Side-chain edits in a nanobody designed against a STAS domain-containing protein

The target is a STAS domain-containing protein from Flavobacteriaceae.

Target sequence: MALQISECRGVFSVHGSLHSGNAAILRQHLSAYFVPQKPIILNLGRVKSIDRQASLVLSQLHAFALRKNILLSIIGKENQEILPVMQASKTSYILSNDHF

Starting nanobody sequence: QVQLVESGGGLVQAGGSLRLSCAASGFTVSSYPVGWYRQAPGKQRELVAAIFSSGYPGYADFVKGRFTISRGNAKNTVYLQMNSLSVEDTAVYYCATHTLDRGGTAAKQYWGQGTQVTVSS

A model of the two together, with the target as the first chain:
């Protein structure tokens, strides 16, 4: 399933599968939008699968954003297609709830 | 409606400590990241620290080791303990969160009014 990334008003929505072969594309794409004081939400709610390597790339991106003075919110805690993998790789701590 | 109210600022001598509070209403502070930012006169607003929904804390490189962010879920409040303050820490400190709106289609950013911290030499 091809990786697709769309953006609307600070929300980056990811579709398809995240894996070791394409996770760097997501990191590279999102990093171009890091501007201090501009909030960014990465919405993983529509991701169909993730592998362990991609989950580690996400945790590295989360740490990198913080070092660059960017508060990056990663949403997808209710997505059962990714949560078990991220729990097993100990990266689920980066996830926020999908709604209030 | 979402509201954030900062308190605890004031005048303190260099080397001193202050504890800032950010009381939240309209959302649960454990649901989204809550960050402390600061803005000195003539400078851009910068992130100081954030606490994520898991309770994991993050700090900007310049403040790590001196400040501690924490959360009191029962009081729906985020705290910033600031130790070893220096003149360079003088700024208005803001707490903030950003989240999806109720419909889940757009980002919304919420800021408090800020609390002044002044560090004298």
């Amino acid at each position: 399933m091809a990786l697709q990334i769309s953006e609307c008003r600070g929300v980056f929505s990811v579709h398809g599968s995240l894996h070791s072969g394409n996770a760097a594309i997501l990191r590279q794409h999102l990093s171009a939008y890091f501007v201090p004081q501009k909030p960014i939400i990465l919405n993983l709610g529509r991701v169909k699968s993730i592998d362990r390597q991609a989950s580690l790339v996400l945790s590295q991106l989360h740490a990198f954003a913080l070092r660059k003075n960017i508060l990056l919110s990663i949403i997808g805690k209710e997505n059962q297609e990714i949560l078990p993998v991220m729990q097993a790789s100990k990266t689920s701590y980066i996830l926020s709830n999908d709604h209030f | 409606q979402v509201q954030l109210v900062e308190s605890g600022g004031g005048l303190v001598q260099a080397g001193g400590s202050l504890r800032l509070s950010c009381a939240a209403s309209g959302f649960t502070v454990s649901s989204y990241p809550v960050g402390w930012y600061r803005q000195a006169p003539g400078k851009q607003r910068e992130l100081v620290a954030a606490i994520f929904s898991s309770g994991y804390p993050g700090y900007a490189d310049f403040v790590k080791g001196r400040f501690t962010i924490s959360r009191g879920n029962a009081k729906n409040t985020v705290y910033l303990q600031m130790n070893s303050l220096s003149v360079e820490d003088t700024a208005v400190y803001y707490c903030a969160t950003h989240t999806l709106d109720r419909g889940g289609t757009a980002a919304k950013q919420y800021w408090g009014q800020g609390t002044q911290v002044t560090v004298s030499s």

All structures and changes in binding described here come from prediction rather than measurement.

The first variant is S31→E, in the binder's CDR1, where serine makes a backbone-to-backbone hydrogen bond with target N97. Relative to the parent sequence, meaning the best design so far, predicted binding deteriorates. Glutamate loses the bond and only grazes target S96 and N97, suggesting that a long, charged side chain fits poorly against this loop.

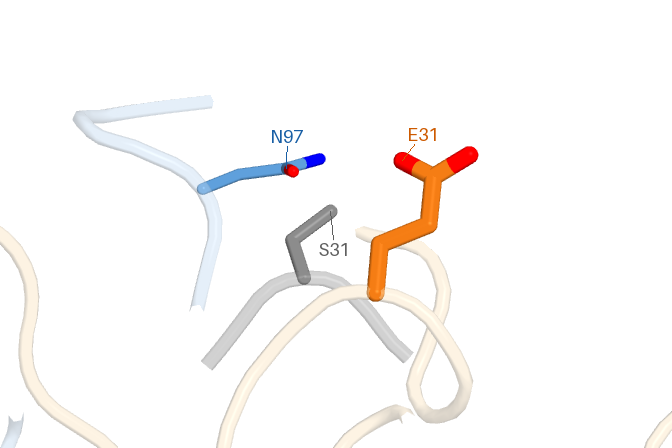
S31→E beside target N97, with the old side chain gray, the new one orange and the target blue. These views use one predicted model apiece and draw its polar contacts as dashes; a bond that most other predictions lack is treated as absent in the text.

In Y32→F + Y56→T, binder Y32 initially bonds to the target's N97 backbone and lies against N97, H99 and F100, while binder Y56 touches target Y93. The pair appears inconsequential for predicted binding and is not retained. Both replacements keep their packing partners, so the hydrogen bond lost at position 32 may be dispensable.

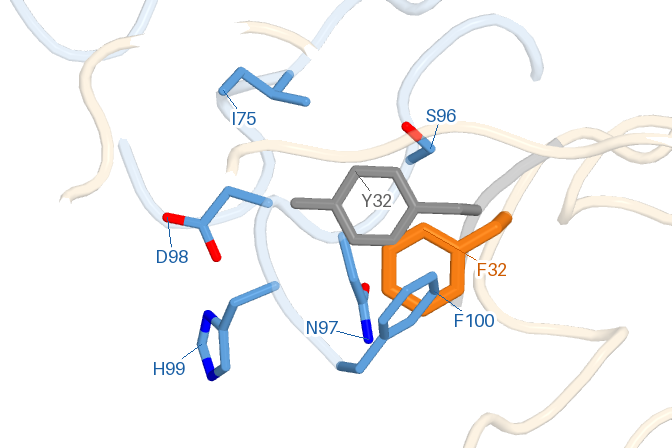
Y32→F near target N97, H99 and F100.

T99→V alters a CDR3 residue resting on target F100. Binding drops, according to the model. Valine, similar in shape but lacking a hydroxyl, still reaches F100, while binder H98 loses its bond to the target's L71 backbone. Threonine's hydroxyl may help to set the loop's shape.

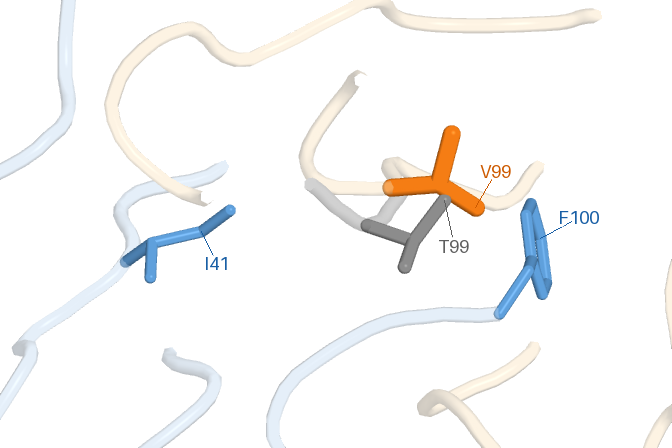
T99→V with target I41 and F100.

Y32→E + P33→Y replaces both the ring lying against target N97, H99 and F100 and the proline touching target L71 and S73. This variant is expected to bind far less avidly than the parent sequence. No reliable bound arrangement emerges, so contacts cannot explain the result or divide the blame.

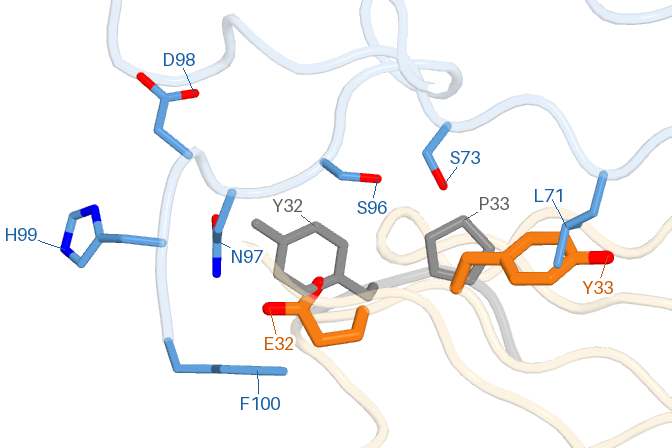
Y32→E + P33→Y laid onto the parent's pose, near target L71, S73, N97 and F100.

T99→N exchanges the threonine against target F100 for a polar amide. For predicted binding, the edit is strongly detrimental, and the variant cannot be placed on the target with confidence. Taken with the valine result, this suggests that neither polarity nor a branched shape alone can stand in for threonine.

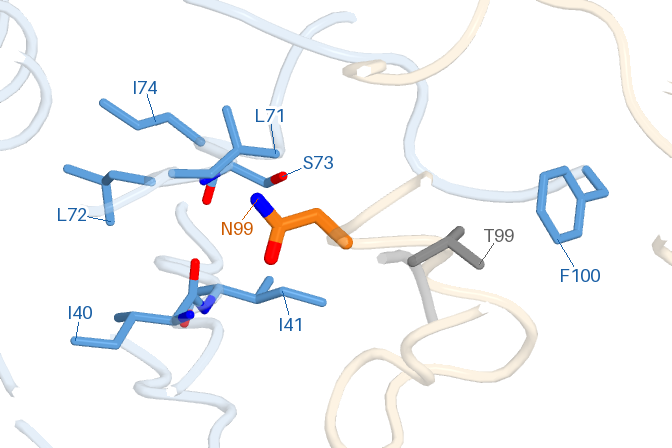
T99→N laid onto the parent's pose, near target I41, L71, S73 and F100.

S54→M + T99→W changes that threonine again, along with a CDR2 serine that touches target Y93 and bonds to its backbone. Predicted binding deteriorates sharply. The model yields no trustworthy complex; crowding by either larger side chain is plausible but unproven.

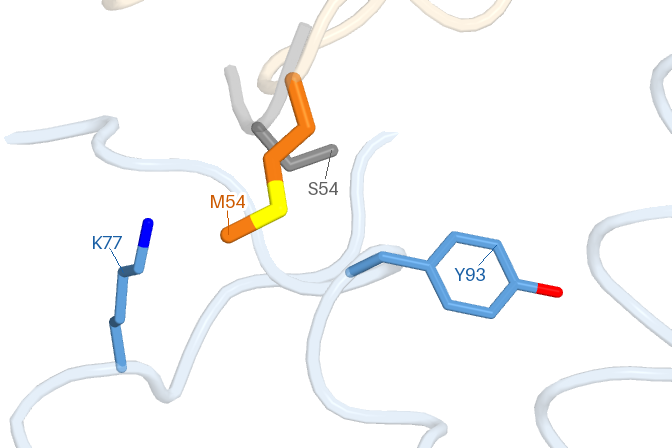
S54→M near target K77 and Y93.

S31→G + P33→H replaces the serine bonded to target N97 and the proline against target L71 and S73. The pair appears detrimental to modelled binding. Glycine preserves the backbone bond, whereas histidine leaves the proline's partners for target S96. Lost strand packing or a more flexible CDR1 could be responsible.

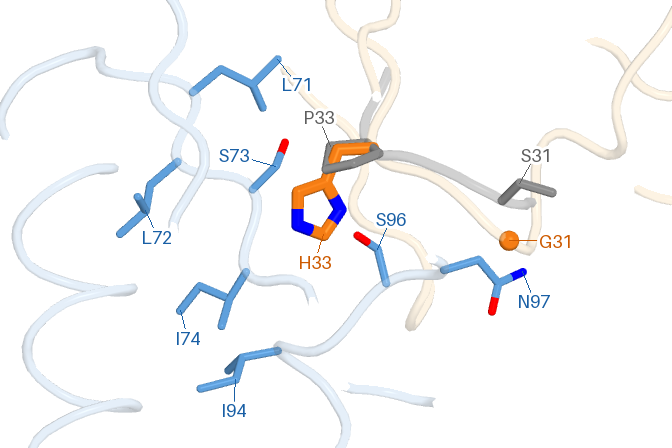
S31→G + P33→H with target L71, S73, S96 and N97.

A107→L + Y110→F edits CDR3, where the alanine touches target G10 and I41 and the tyrosine has no lasting partner. Binding rises in the model, and this variant replaces the starting design as the parent sequence. Leucine keeps alanine's partners, adds target P39 and I40, and forms a backbone-to-backbone bond with target R9; phenylalanine meets target F100. Added nonpolar contact from either edit probably outweighs the losses, which include hydrogen bonds to target Q37 and L71.

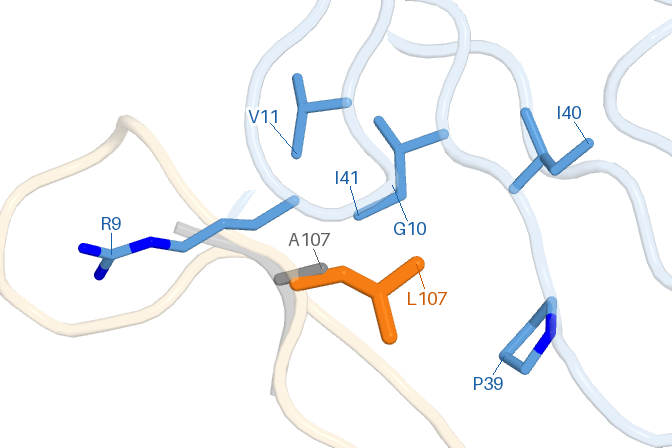
A107→L among target R9, G10, P39, I40 and I41.

Y32→H + F52→Y exchanges two rings. Binder Y32 now lies against target N97, H99 and F100, bonding to the backbone of the latter two, while binder F52 touches target H62, L66 and L71. The variant is predicted to bind more avidly, and both edits are carried forward. Histidine keeps the packing and bonds instead to the target's N97 backbone; tyrosine retains target H62 and L71. Binder S31, P33 and S53 also gain contacts, suggesting better seating of both loops, though neither edit can be credited alone.

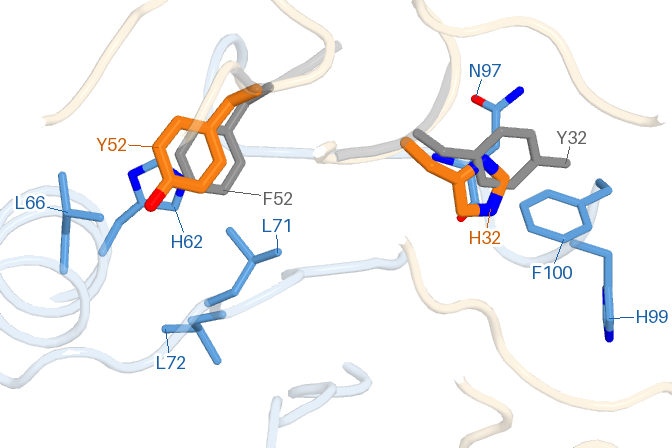
Y32→H + F52→Y with target H62, L71, N97 and F100.

Y52→E + T105→N removes the ring against target H62 and L71 and alters a threonine that only brushes target C8 and V11. For computed binding, the combination is detrimental. Glutamate hydrogen-bonds to target H62 but gives up L71, and binder P33 loses target S73. Asparagine remains peripheral, making the charge beside a largely nonpolar patch the likelier cause.

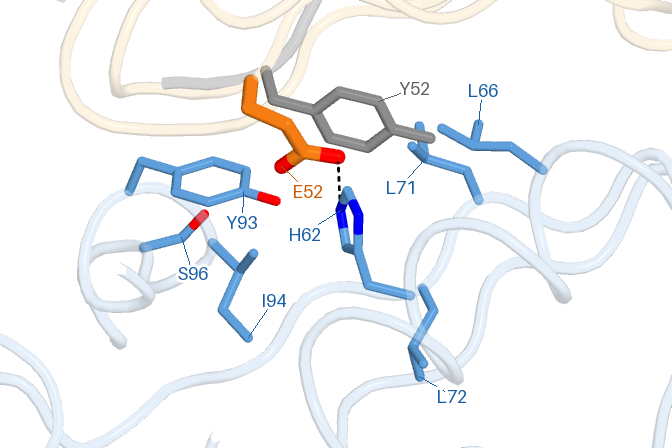
Y52→E near target H62, L66 and L71.

Y52→V removes the same ring from target H62 and L71, this time alone. Predicted binding persists about unchanged, and the parent sequence keeps tyrosine. Valine touches target H62 and L66. New hydrogen bonds elsewhere, to target S96, H62 and N69, may offset those lost to Y93 and D98, so a ring seems unnecessary in this background.

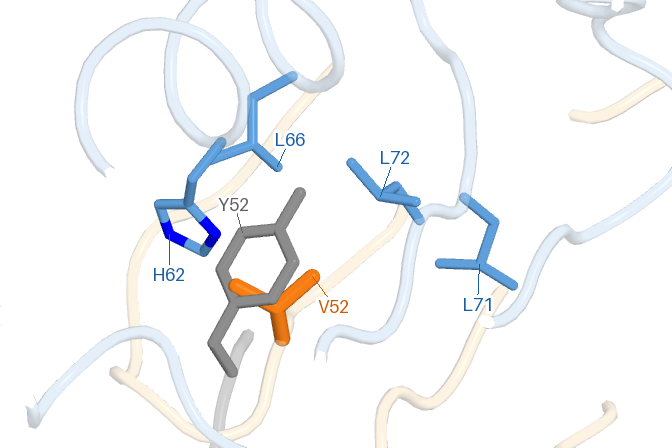
Y52→V near target H62, L66, L71 and L72.

In S31→T + T99→M, the original serine touches and bonds to target N97, while the original threonine rests on target F100 and bonds to the D98 backbone. The pair appears harmful to predicted binding. The new threonine only skims target S96 and N97, and methionine scarcely reaches target I41. Binder V2 and F27 also lose target F100, which points to a loosened hold on the target's C-terminal tail.

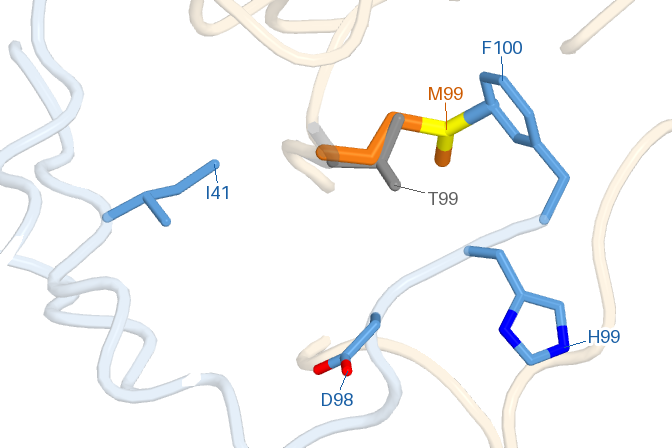
T99→M with target I41, D98, H99 and F100.

Q109→M replaces a CDR3 glutamine lying against target P39. Modelled binding rises substantially, and the edit joins the parent sequence. Methionine spans target P39 and L71; binder L47 gains target I70, and binder Y52 trades target L71 for A65 and L66. A flexible, nonpolar side chain probably suits this proline and leucine surface better than an amide, which is costly to remove from water.

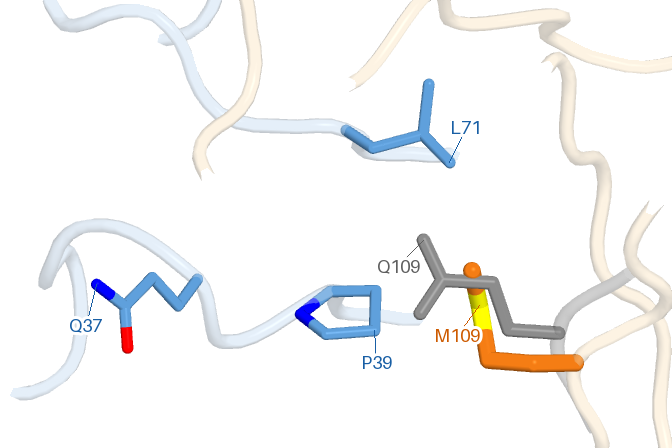
Q109→M with target Q37, P39 and L71.

F27→M changes a CDR1 ring that touches target F100. The variant is expected to bind less avidly than the parent sequence. Methionine finds no stable contact, suggesting that hydrophobicity alone is insufficient here and the ring's shape matters.

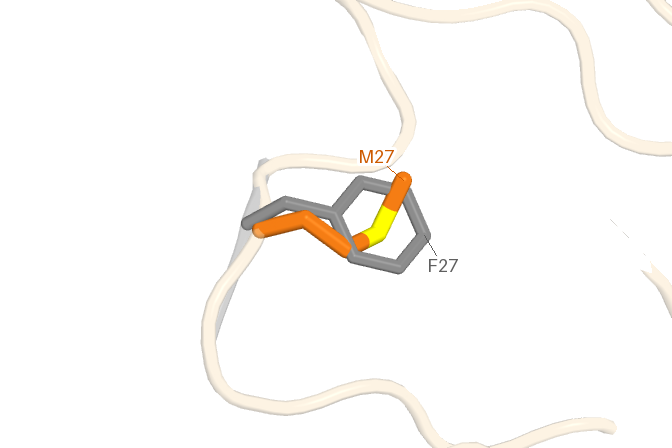
F27→M, with the old binder laid onto the new pose and no target residue near enough to draw.

S31→R + Y52→L replaces the serine at target N97 and a tyrosine that now touches target H62, A65, L66 and L72 and bonds to the I70 and L72 backbones. As far as predicted binding goes, the pair is detrimental. Arginine keeps a backbone bond to target N97, but leucine retains only target H62, and binder P33 slips from target L71 and S73 to S96. Losing tyrosine's reach and hydroxyl may explain the decline, although arginine could contribute.

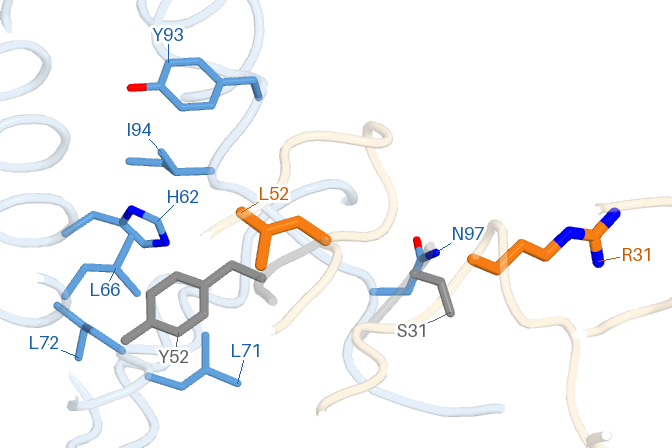
S31→R + Y52→L with target H62, L66, L72 and N97.

Y52→R + G58→L alters that same well-connected tyrosine and a glycine in marginal contact with target L66 and N69. Relative to the parent sequence, computed binding deteriorates greatly. Arginine keeps only target L66 and the I70 backbone bond. Leucine gains target N69, I70 and L71, but binder P33 loses target L71 and S73, and binder L47 its bond to target N69. The added bulk may displace established contacts.

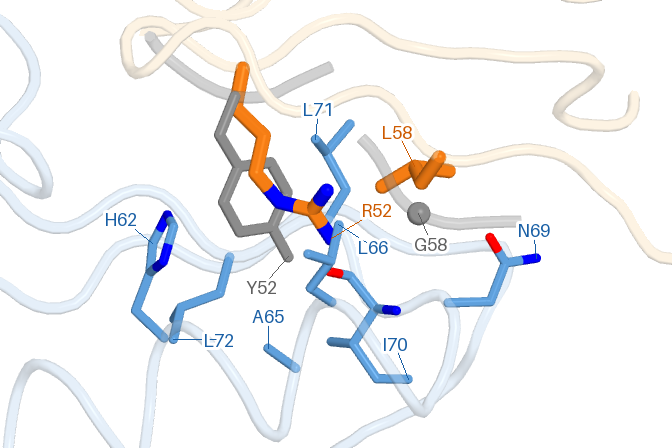
Y52→R + G58→L with target L66, N69, I70 and L71.

S31→N + L100→M changes the serine at target N97 and a CDR3 leucine nestled among target V11, I41 and I75. The pair appears highly detrimental to predicted binding. Both replacements keep their contacts, and methionine adds target N43. Elsewhere, packing against target L71 and H62 thins and binder Y52 loses its bond to target L72, but the contacts do not readily explain so large a fall.

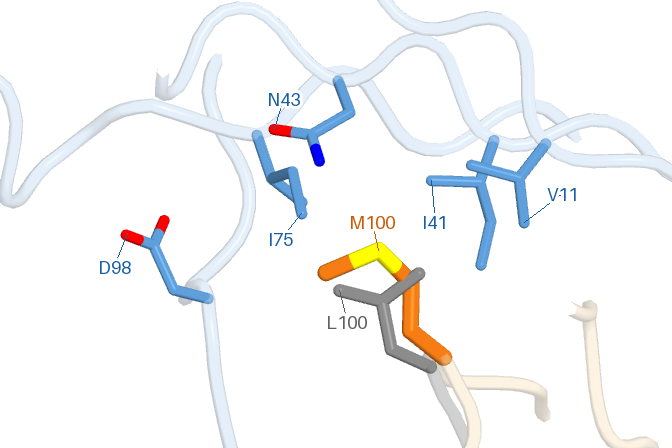
L100→M among target V11, I41, N43 and I75.

The best design overall carries Y32→H + F52→Y + A107→L + Q109→M + Y110→F. It is predicted to bind far better than the starting nanobody, with a confidently modelled interface.

Final sequence: QVQLVESGGGLVQAGGSLRLSCAASGFTVSSHPVGWYRQAPGKQRELVAAIYSSGYPGYADFVKGRFTISRGNAKNTVYLQMNSLSVEDTAVYYCATHTLDRGGTALKMFWGQGTQVTVSS

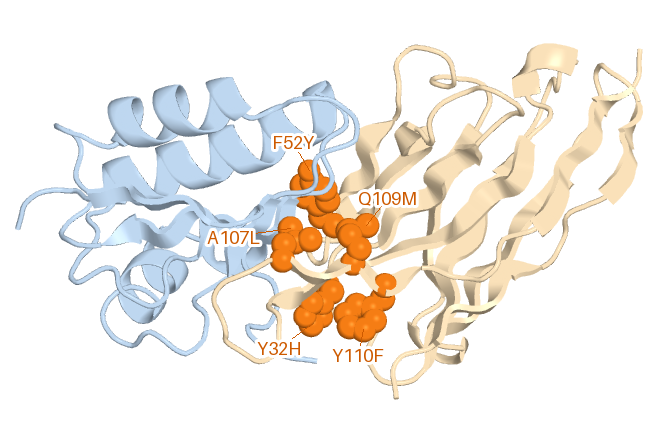
The final complex, with the target pale blue, the binder pale orange and side chains that differ from the start as orange spheres.

The predictions favor nonpolar coverage of the target surface formed by V11, P39, I41, L71 and I75. Binder L100, L107 and M109 supply it, supported by P33, L47 and H98, the last also bonding to target S73. Methionine at 109 is the clearest individual gain. At the target's tail, the favored design surrounds F100 with binder V2, T99 and the rings of F27, H32 and F110, while binder S31 holds target N97 through its backbone. Binder position 52 suits tyrosine, which reaches both the target's H62 helix and the backbone around L72, although valine is tolerated before M109 is introduced.

The predictions disfavor replacing binder T99 or removing the ring at 27. Every variant that alters binder S31 or P33, or puts a charge at 52, also fares worse, as do those with larger residues at 54 or 58 or methionine at 100, though nearly all of this evidence comes from paired edits.